Reshaping a nanobody interface against a DUF2218 protein

The starting design is a 118-residue nanobody that lies across a helix of its target, a DUF2218 domain-containing protein from Stappiaceae, and reaches with CDR3 into a neighboring hydrophobic pocket. Nothing here is measured; every structure and outcome is a computed prediction.

Target sequence: MFIVTTTAETASASKYLQQLCKHFAHKVPAEWDSASGKVCFPFGSCRMEASPTSLTIRCEADEEQKIDRMKYVIDDHLERFAWREKLTLEWCGPDSSRQD

Starting design: EVQLVESGGGLVQPGRSLTLSCAASGFTVSDNVMGWYRQAPGKQRELVAAISRTKIDYADSVKGRFTISRDNAKNSIYLQMNSLRPEDTALYYCARITLDISDDKQVWGQGTQVTVSS

This is the structural model for those sequences.
């Protein structure tokens, strides 16, 4: 199991979290509220947490290429939603055991 | 139908260069995230380089030596590989990293072999 995490500083974290989850819910299972969210892609899963100052996103998948795909999916959508502040994500990982 | 066709692989000596090409059909490369992956014997497939609408990413092991590029008129991407090392020996795959989230399919080419040996 591979894990990547990003934390972005923004005052609009809850807004972006809800936009992302609402958008993805058109095609895949997603649950969210103003502070947290979970999206279940066929290729992995993502969890999101919003604070007044930050948006944290954690993605998990069983292959590195699936992690790559989730990062690009999220980067593409967040860039479009957060265009005014030009928010960019810096991903950390993959972390965790590769024995899975 | 979506197809990716790689070419340009071969046997080269360490320190030399190769250019890999990937011609795409059935979709527009500039509207997608495109990547080069490689798989060495006994290893997992790894991302080498990717090009999206807004950025280019490289694996740490190839930064400064490899360059990904896109030619929209030819609907193609390229990988310029300079200063090749024996550890770059692998089967190189072109891929569309699809942003369609409704399934787990990814489009791959057939692969082109790069062998770096003295």
């Amino acid at each position: 199991m591979f894990i990547v995490t990003t934390t972005a500083e923004t005052a609009s974290a809850s807004k972006y979290l809800q936009q992302l989850c609402k958008h993805f819910a058109h095609k895949v299972p997603a649950e969210w509220d103003s502070a947290s969210g979970k999206v279940c892609f066929p290729f992995g899963s993502c969890r999101m947490e919003a604070s007044p100052t930050s948006l944290t996103i954690r993605c998990e998948a069983d292959e590195e290429q699936k992690i790559d795909r989730m990062k690009y999916v999220i980067d593409d959508h967040l860039e479009r939603f957060a265009w005014r502040e030009k928010l960019t994500l810096e991903w950390c990982g993959p972390d965790s055991s590769r024995q899975d | 139908e979506v197809q990716l066709v790689e070419s340009g692989g071969g046997l080269v000596q360490p320190g030399r260069s190769l250019t890999l090409s990937c011609a795409a059909s059935g979709f527009t490369v500039s509207d997608n995230v495109m990547g080069w992956y490689r798989q060495a014997p006994g290893k997992q497939r790894e991302l080498v380089a990717a090009i999206s609408r807004t950025k280019i990413d490289y694996a740490d092991s190839v930064k400064g030596r490899f360059t990904i590029s896109r030619d929209n008129a030819k609907n193609s991407i390229y990988l310029q590989m300079n200063s090749l090392r024996p550890e770059d020996t692998a089967l190189y795959y072109c891929a569309r990293i699809t942003l369609d989230i409704s399934d787990d399919k990814q489009v791959w080419g057939q692969g082109t072999q790069v062998t770096v040996s003295s």

Numbering is sequential along each chain, not by an antibody scheme, and residues belong to the nanobody unless marked as the target's. I101 occupies the pocket, formed by target F24, K27, V28, F41, F43 and V73. On the helix, V33, A50, I97 and L99 surround target Y72, and D57 hydrogen-bonds to it, while the CDR3 backbone holds target R69. R53 and K55 form salt bridges with the target's acidic patch of D75, D76 and E79. Each candidate is made from, and compared with, the best design so far, called the template.

For the L99N variant, the interface is predicted to bind better. Leucine lies against target Y72, V73 and D76, whereas asparagine hydrogen-bonds to target R69. T98 trades its backbone bond to that arginine for packing against target Y72 and V73, and L47 also reaches the tyrosine. The gain may owe as much to this repacking as to the new bond. This candidate becomes the template.

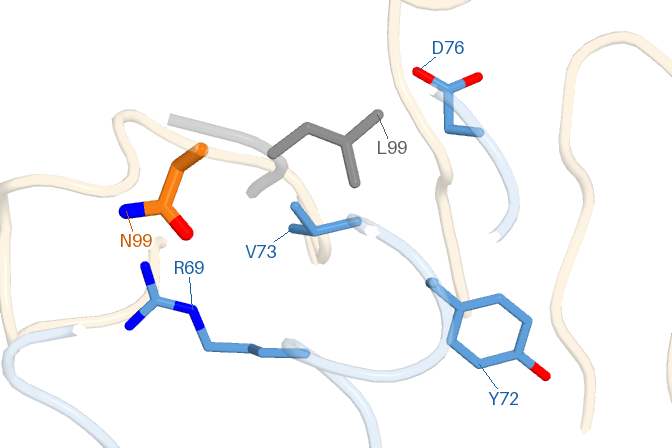
L99N beside target R69, Y72, V73 and D76, with the old side chain gray, the new one orange and target residues blue. Each close-up shows one of several predicted models, with close polar atoms joined by dashes; the text counts only contacts that most of the models share.

Together, V33M, A50Y and N99E severely compromise predicted affinity, and no reliable pose emerges. In the template, V33 and A50 fit against target Y72, and N99 bonds to target R69. Two larger side chains may crowd the tyrosine, but the three effects cannot be separated.

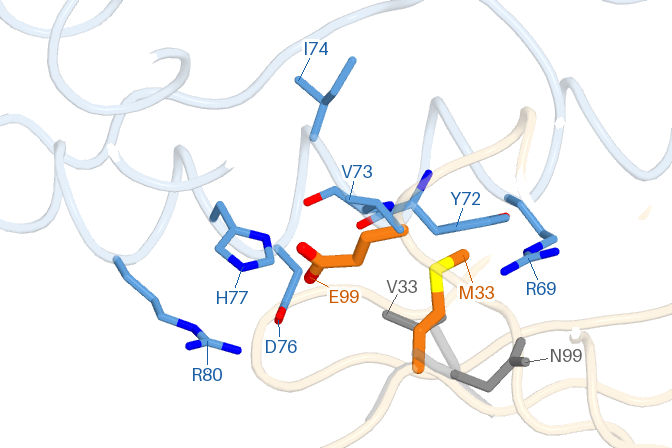
V33M and N99E laid onto the template's pose, near target R69, Y72, V73 and D76.

D31A with V33Y and I101L: a far worse binder in the prediction, again without a dependable placement. D31 only grazes target R80, so the likelier causes are a bulky ring beside target Y72 and D76, or a differently branched side chain in the pocket.

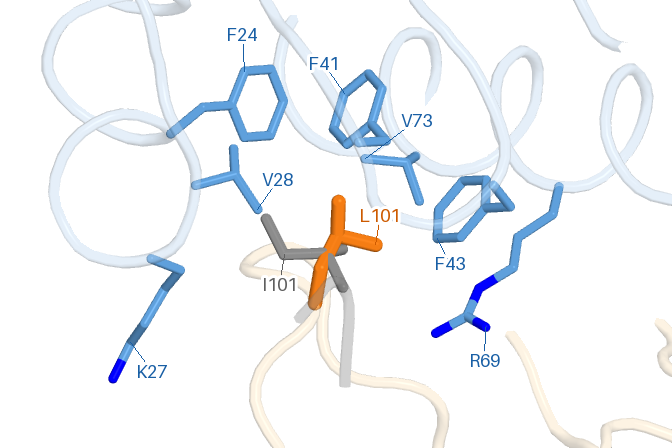
I101L among target F24, K27, V28, F41, F43 and V73.

With S102R, the modelled interface binds about as well as before. Serine brushes target K27, V28 and P42 at the pocket's rim. Arginine rests against the lysine, but D100 loses its salt bridge to it, and the two effects may offset each other. The template keeps serine.

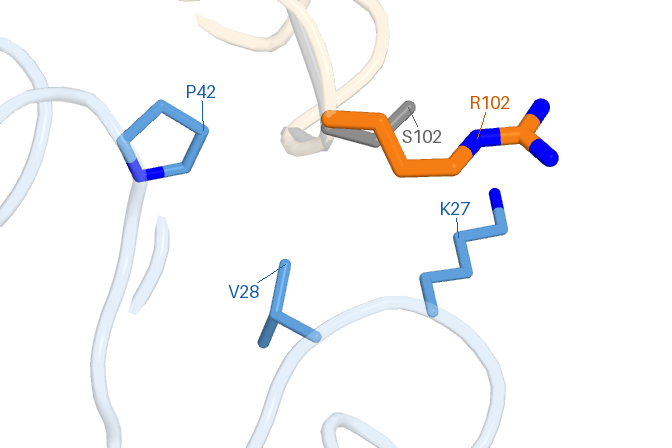
S102R near target K27, V28 and P42.

The D57E change lowers predicted affinity and is set aside. Glutamate preserves the hydrogen bond to target Y72 and adds packing there, while I101 loses touch with target V28. The longer side chain might nudge the nanobody, though the contacts offer no clear explanation.

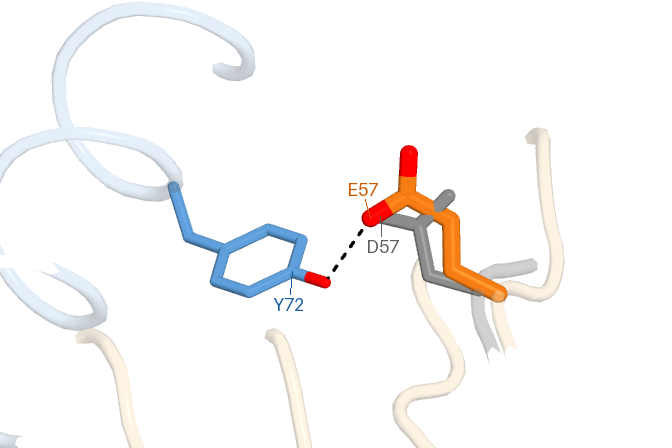
D57E beside target Y72.

D31Q, D57I and D100K make a far worse predicted binder, whose position on the target is uncertain. Isoleucine cannot reproduce the hydrogen bond from D57 to target Y72, and lysine puts a positive charge where D100 pairs with target K27. Either could matter, and a contribution from the peripheral D31Q cannot be excluded.

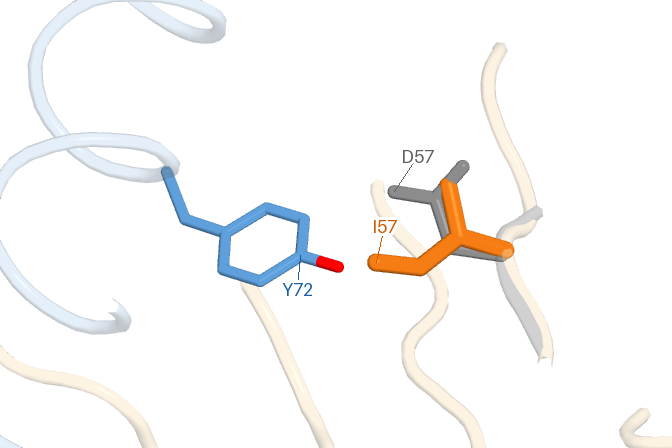
D57I laid onto the template's pose, beside target Y72.

For the D31E variant, computed binding is essentially unchanged. Both acids make only glancing contact with target R80, so the extra length adds no firm interaction. The template stays as it is.

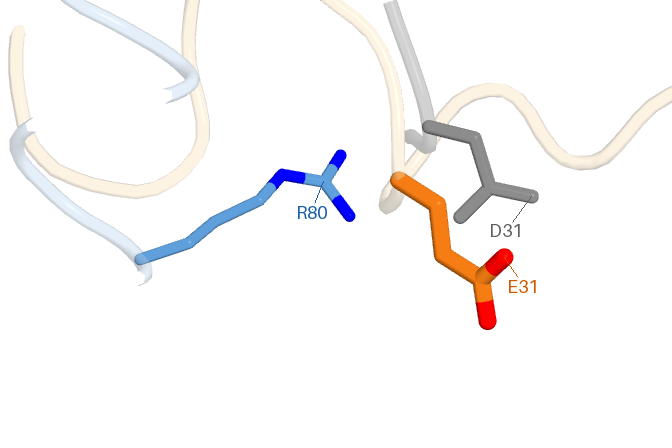
D31E near target R80.

The combination of K55D, I101R and Q106G sharply reduces expected affinity and leaves no trustworthy pose. It reverses the charge that pairs with target D75, puts a charged group in place of the pocket's isoleucine, and removes a light touch on target Q65 and R69. The first two look the most damaging chemically, but neither is tested alone.

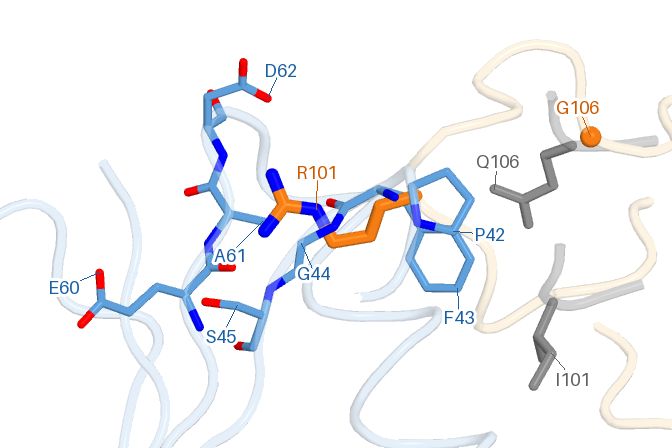
I101R and Q106G laid onto the template's pose, with target P42, F43, G44 and nearby residues.

D31S: no appreciable change in predicted binding, and no new template. Serine gives up the faint contact with target R80. Since aspartate, glutamate and serine fare alike, position 31 seems to contribute little.

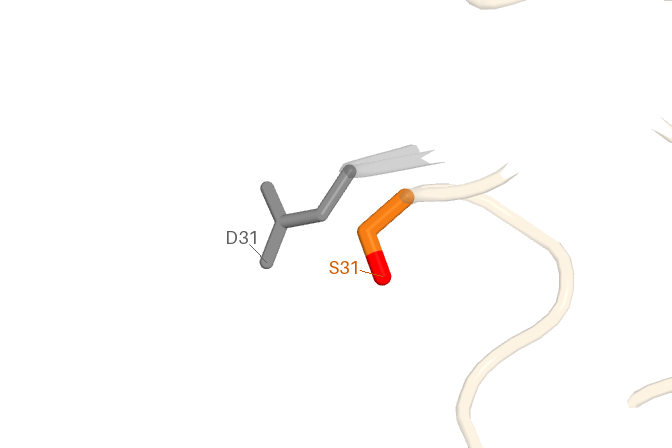
D31S, with no target residue close enough to be drawn.

For the S102W variant, the interface is predicted to bind worse. Tryptophan presses against target K27, V28 and F41, far more contact than serine makes. However, D100 loses its salt bridge to target K27, and both N99 and the D100 backbone release target R69. The large, rigid ring probably gains its packing by disturbing the rest of the loop.

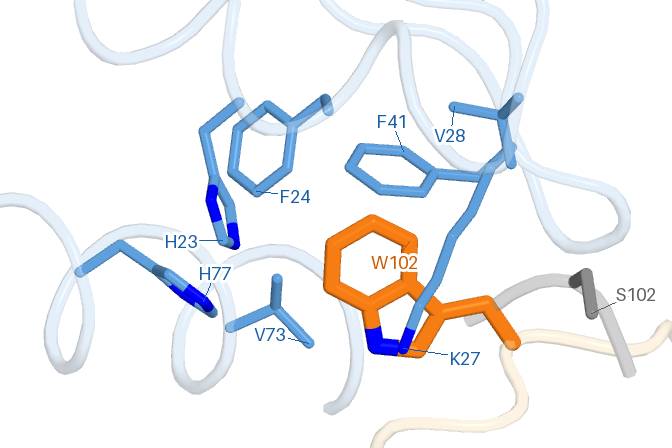
S102W among target F24, K27, V28 and F41.

The D104R change boosts predicted affinity and joins L99N in the template. Like aspartate, arginine lies against target P42, but it also gains a backbone hydrogen bond to target R69, while L47 leaves target Y72. Because the new bond uses the main chain, the benefit may come from how CDR3 settles rather than from charge alone.

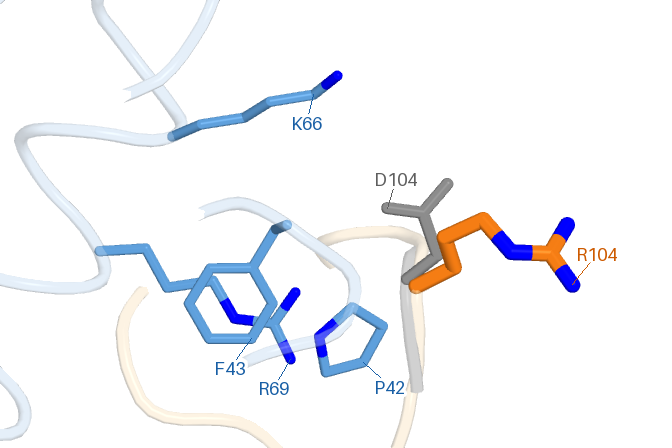
D104R near target P42, F43, K66 and R69.

S102T: much the same predicted binding, so the template is unchanged. Threonine turns serine's light touch on target K27 into packing, and I101 picks up target F43, a contact that varies between models. The bond from N99 to target R69 and the salt bridge from D100 to target K27 both disappear, suggesting that neither is indispensable.

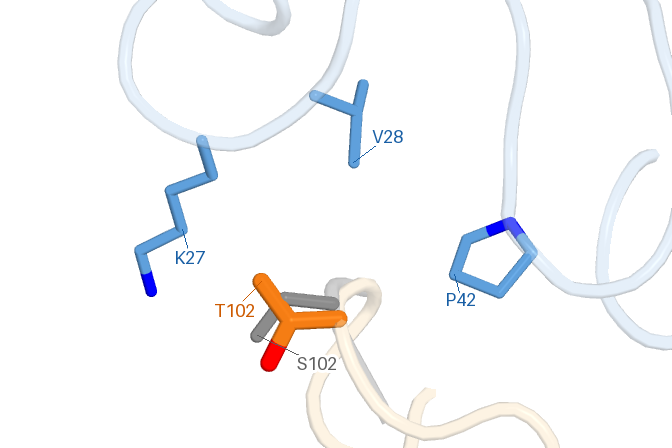
S102T near target K27, V28 and P42.

With S52T, K55R and S102T together, the modelled interface binds better. S52 has no stable contact, whereas threonine, with its added methyl group, reaches target Y72. K55 pairs only with target D75, whereas arginine's broad guanidinium group bridges target D75 and E79. T102 brings the same exchange of contacts as before. Since S102T alone is neutral, the gain probably involves one or both CDR2 changes. All three enter the template.

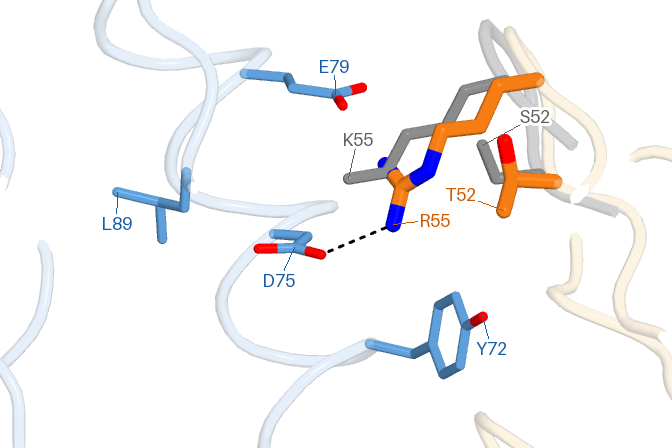
K55R and S52T beside target Y72, D75 and E79.

The Q106E change severely compromises predicted affinity. In the current template, glutamine lies against target Q65 and R69. Glutamate has nearly the same shape but brings a negative charge close to target E63, and R104 loses its backbone bond to target R69. Charge repulsion is the likely cause.

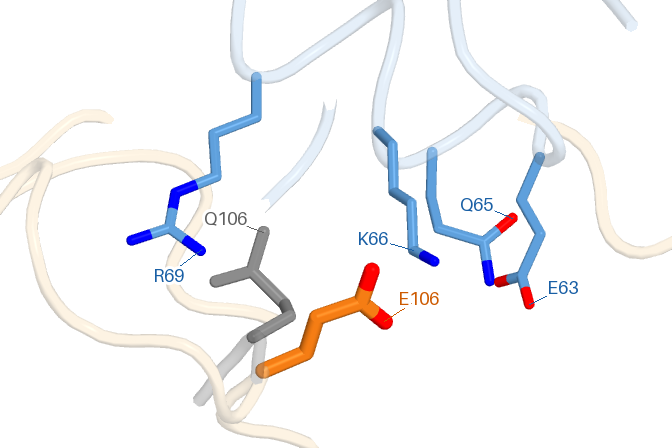
Q106E near target E63, Q65, K66 and R69.

V33I: a worse binder by prediction. Both side chains contact target Y72, but in the candidate I101 no longer meets target F43. Even one extra carbon here may alter how the nanobody sits, consistent with the poor showing of the combinations containing V33M and V33Y.

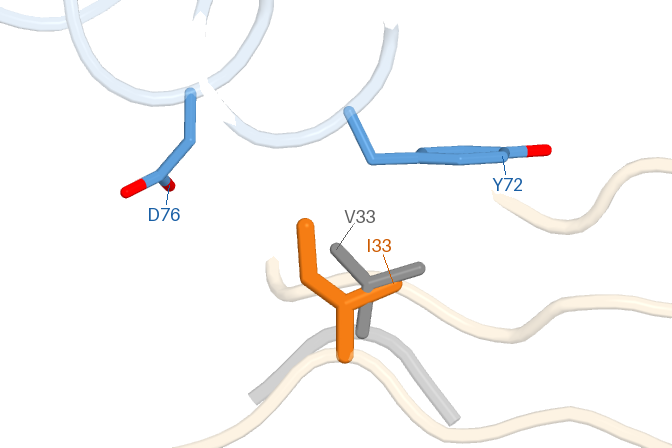
V33I beside target Y72 and D76.

For the D103T variant, the interface is expected to bind about the same, and aspartate is retained. Both residues hydrogen-bond to target R69 through the backbone, which plausibly explains why this side-chain swap matters little.

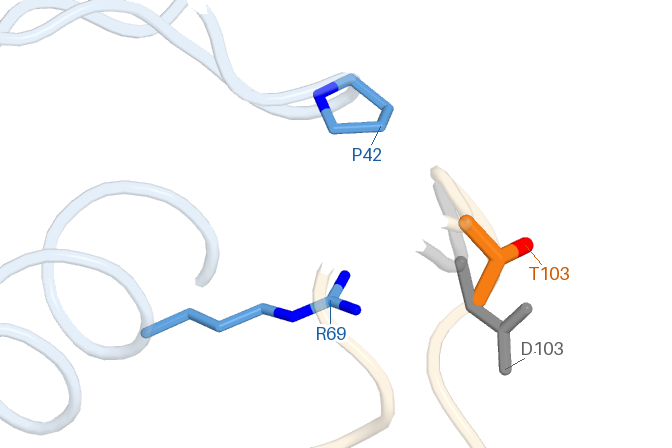
D103T near target P42 and R69.

Combining D103M, K105M and Q106Y greatly weakens predicted affinity, with no convincing pose. All three original residues adjoin target R69: D103 bonds through its backbone, K105 skims it, and Q106 rests against it and target Q65. Large, less polar replacements may disrupt this polar region, though no single change can be blamed.

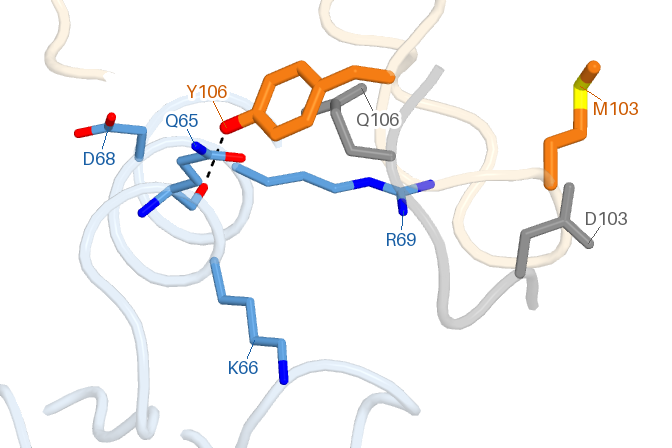
Q106Y and D103M near target Q65, K66, D68 and R69.

V33I with D100N and I101V: a far worse predicted binder, in a shifted pose. I33 touches target D76 as well as Y72, and N100 keeps the backbone bond to target R69, but the shorter V101 loses target F43 and V73. Y37 also loses its hydrogen bond to target D68, and T98 leaves target Y72 and V73. V33I is unfavorable alone, and an underfilled pocket may add to the cost, although D100N could also contribute.

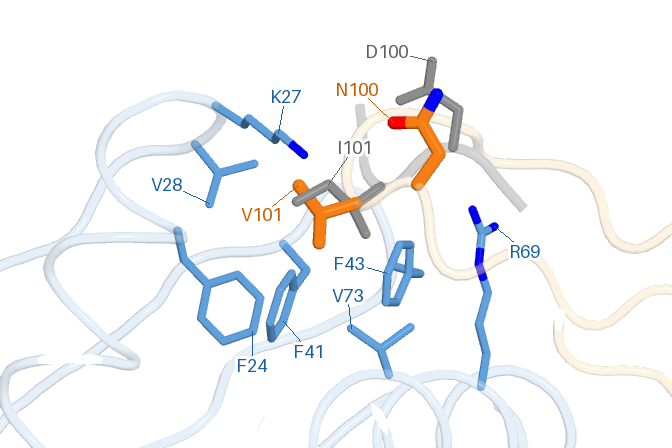
I101V and D100N among target F24, K27, F41, F43, R69 and V73.

The best design therefore carries S52T, K55R, L99N, S102T and D104R. It is predicted to bind far better than the starting design, with moderate confidence in the modelled interface.

Final design: EVQLVESGGGLVQPGRSLTLSCAASGFTVSDNVMGWYRQAPGKQRELVAAITRTRIDYADSVKGRFTISRDNAKNSIYLQMNSLRPEDTALYYCARITNDITDRKQVWGQGTQVTVSS

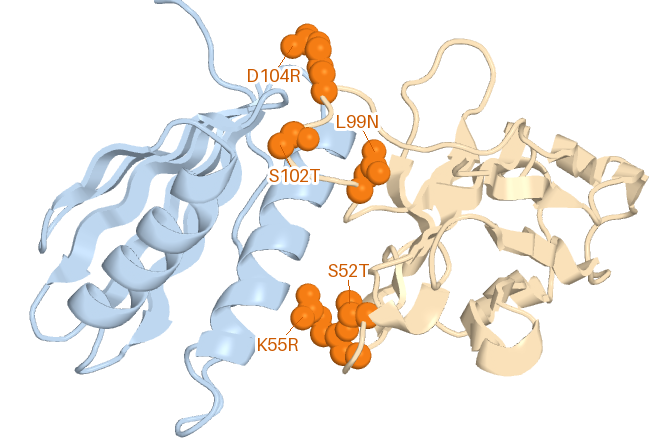
The final complex, with the target pale blue, the nanobody pale orange and the side chains that differ from the start as orange spheres.

Against this target, the predictions favor compact side chains around target Y72: V33, A50 and T52, supported by I97 and T98, with the short D57 supplying a hydrogen bond. They favor arginines at 53 and 55 facing the acidic patch, and isoleucine at 101 in the hydrophobic pocket, although its replacements appear only alongside other changes. CDR3 does best with asparagine at 99 and arginine at 104, holding target R69 through the backbone of residues 100, 103 and 104, while Y37, W108 and a neutral Q106 cover target Q65.

Positions 31 and 103 tolerate the modest polar swaps tried, and 102 accepts threonine or arginine. The predictions argue against enlarging V33, lengthening D57, placing tryptophan at 102 or putting an acid at 106. Added contact appears to help only when the pocket stays filled and the backbone keeps its hold on target R69.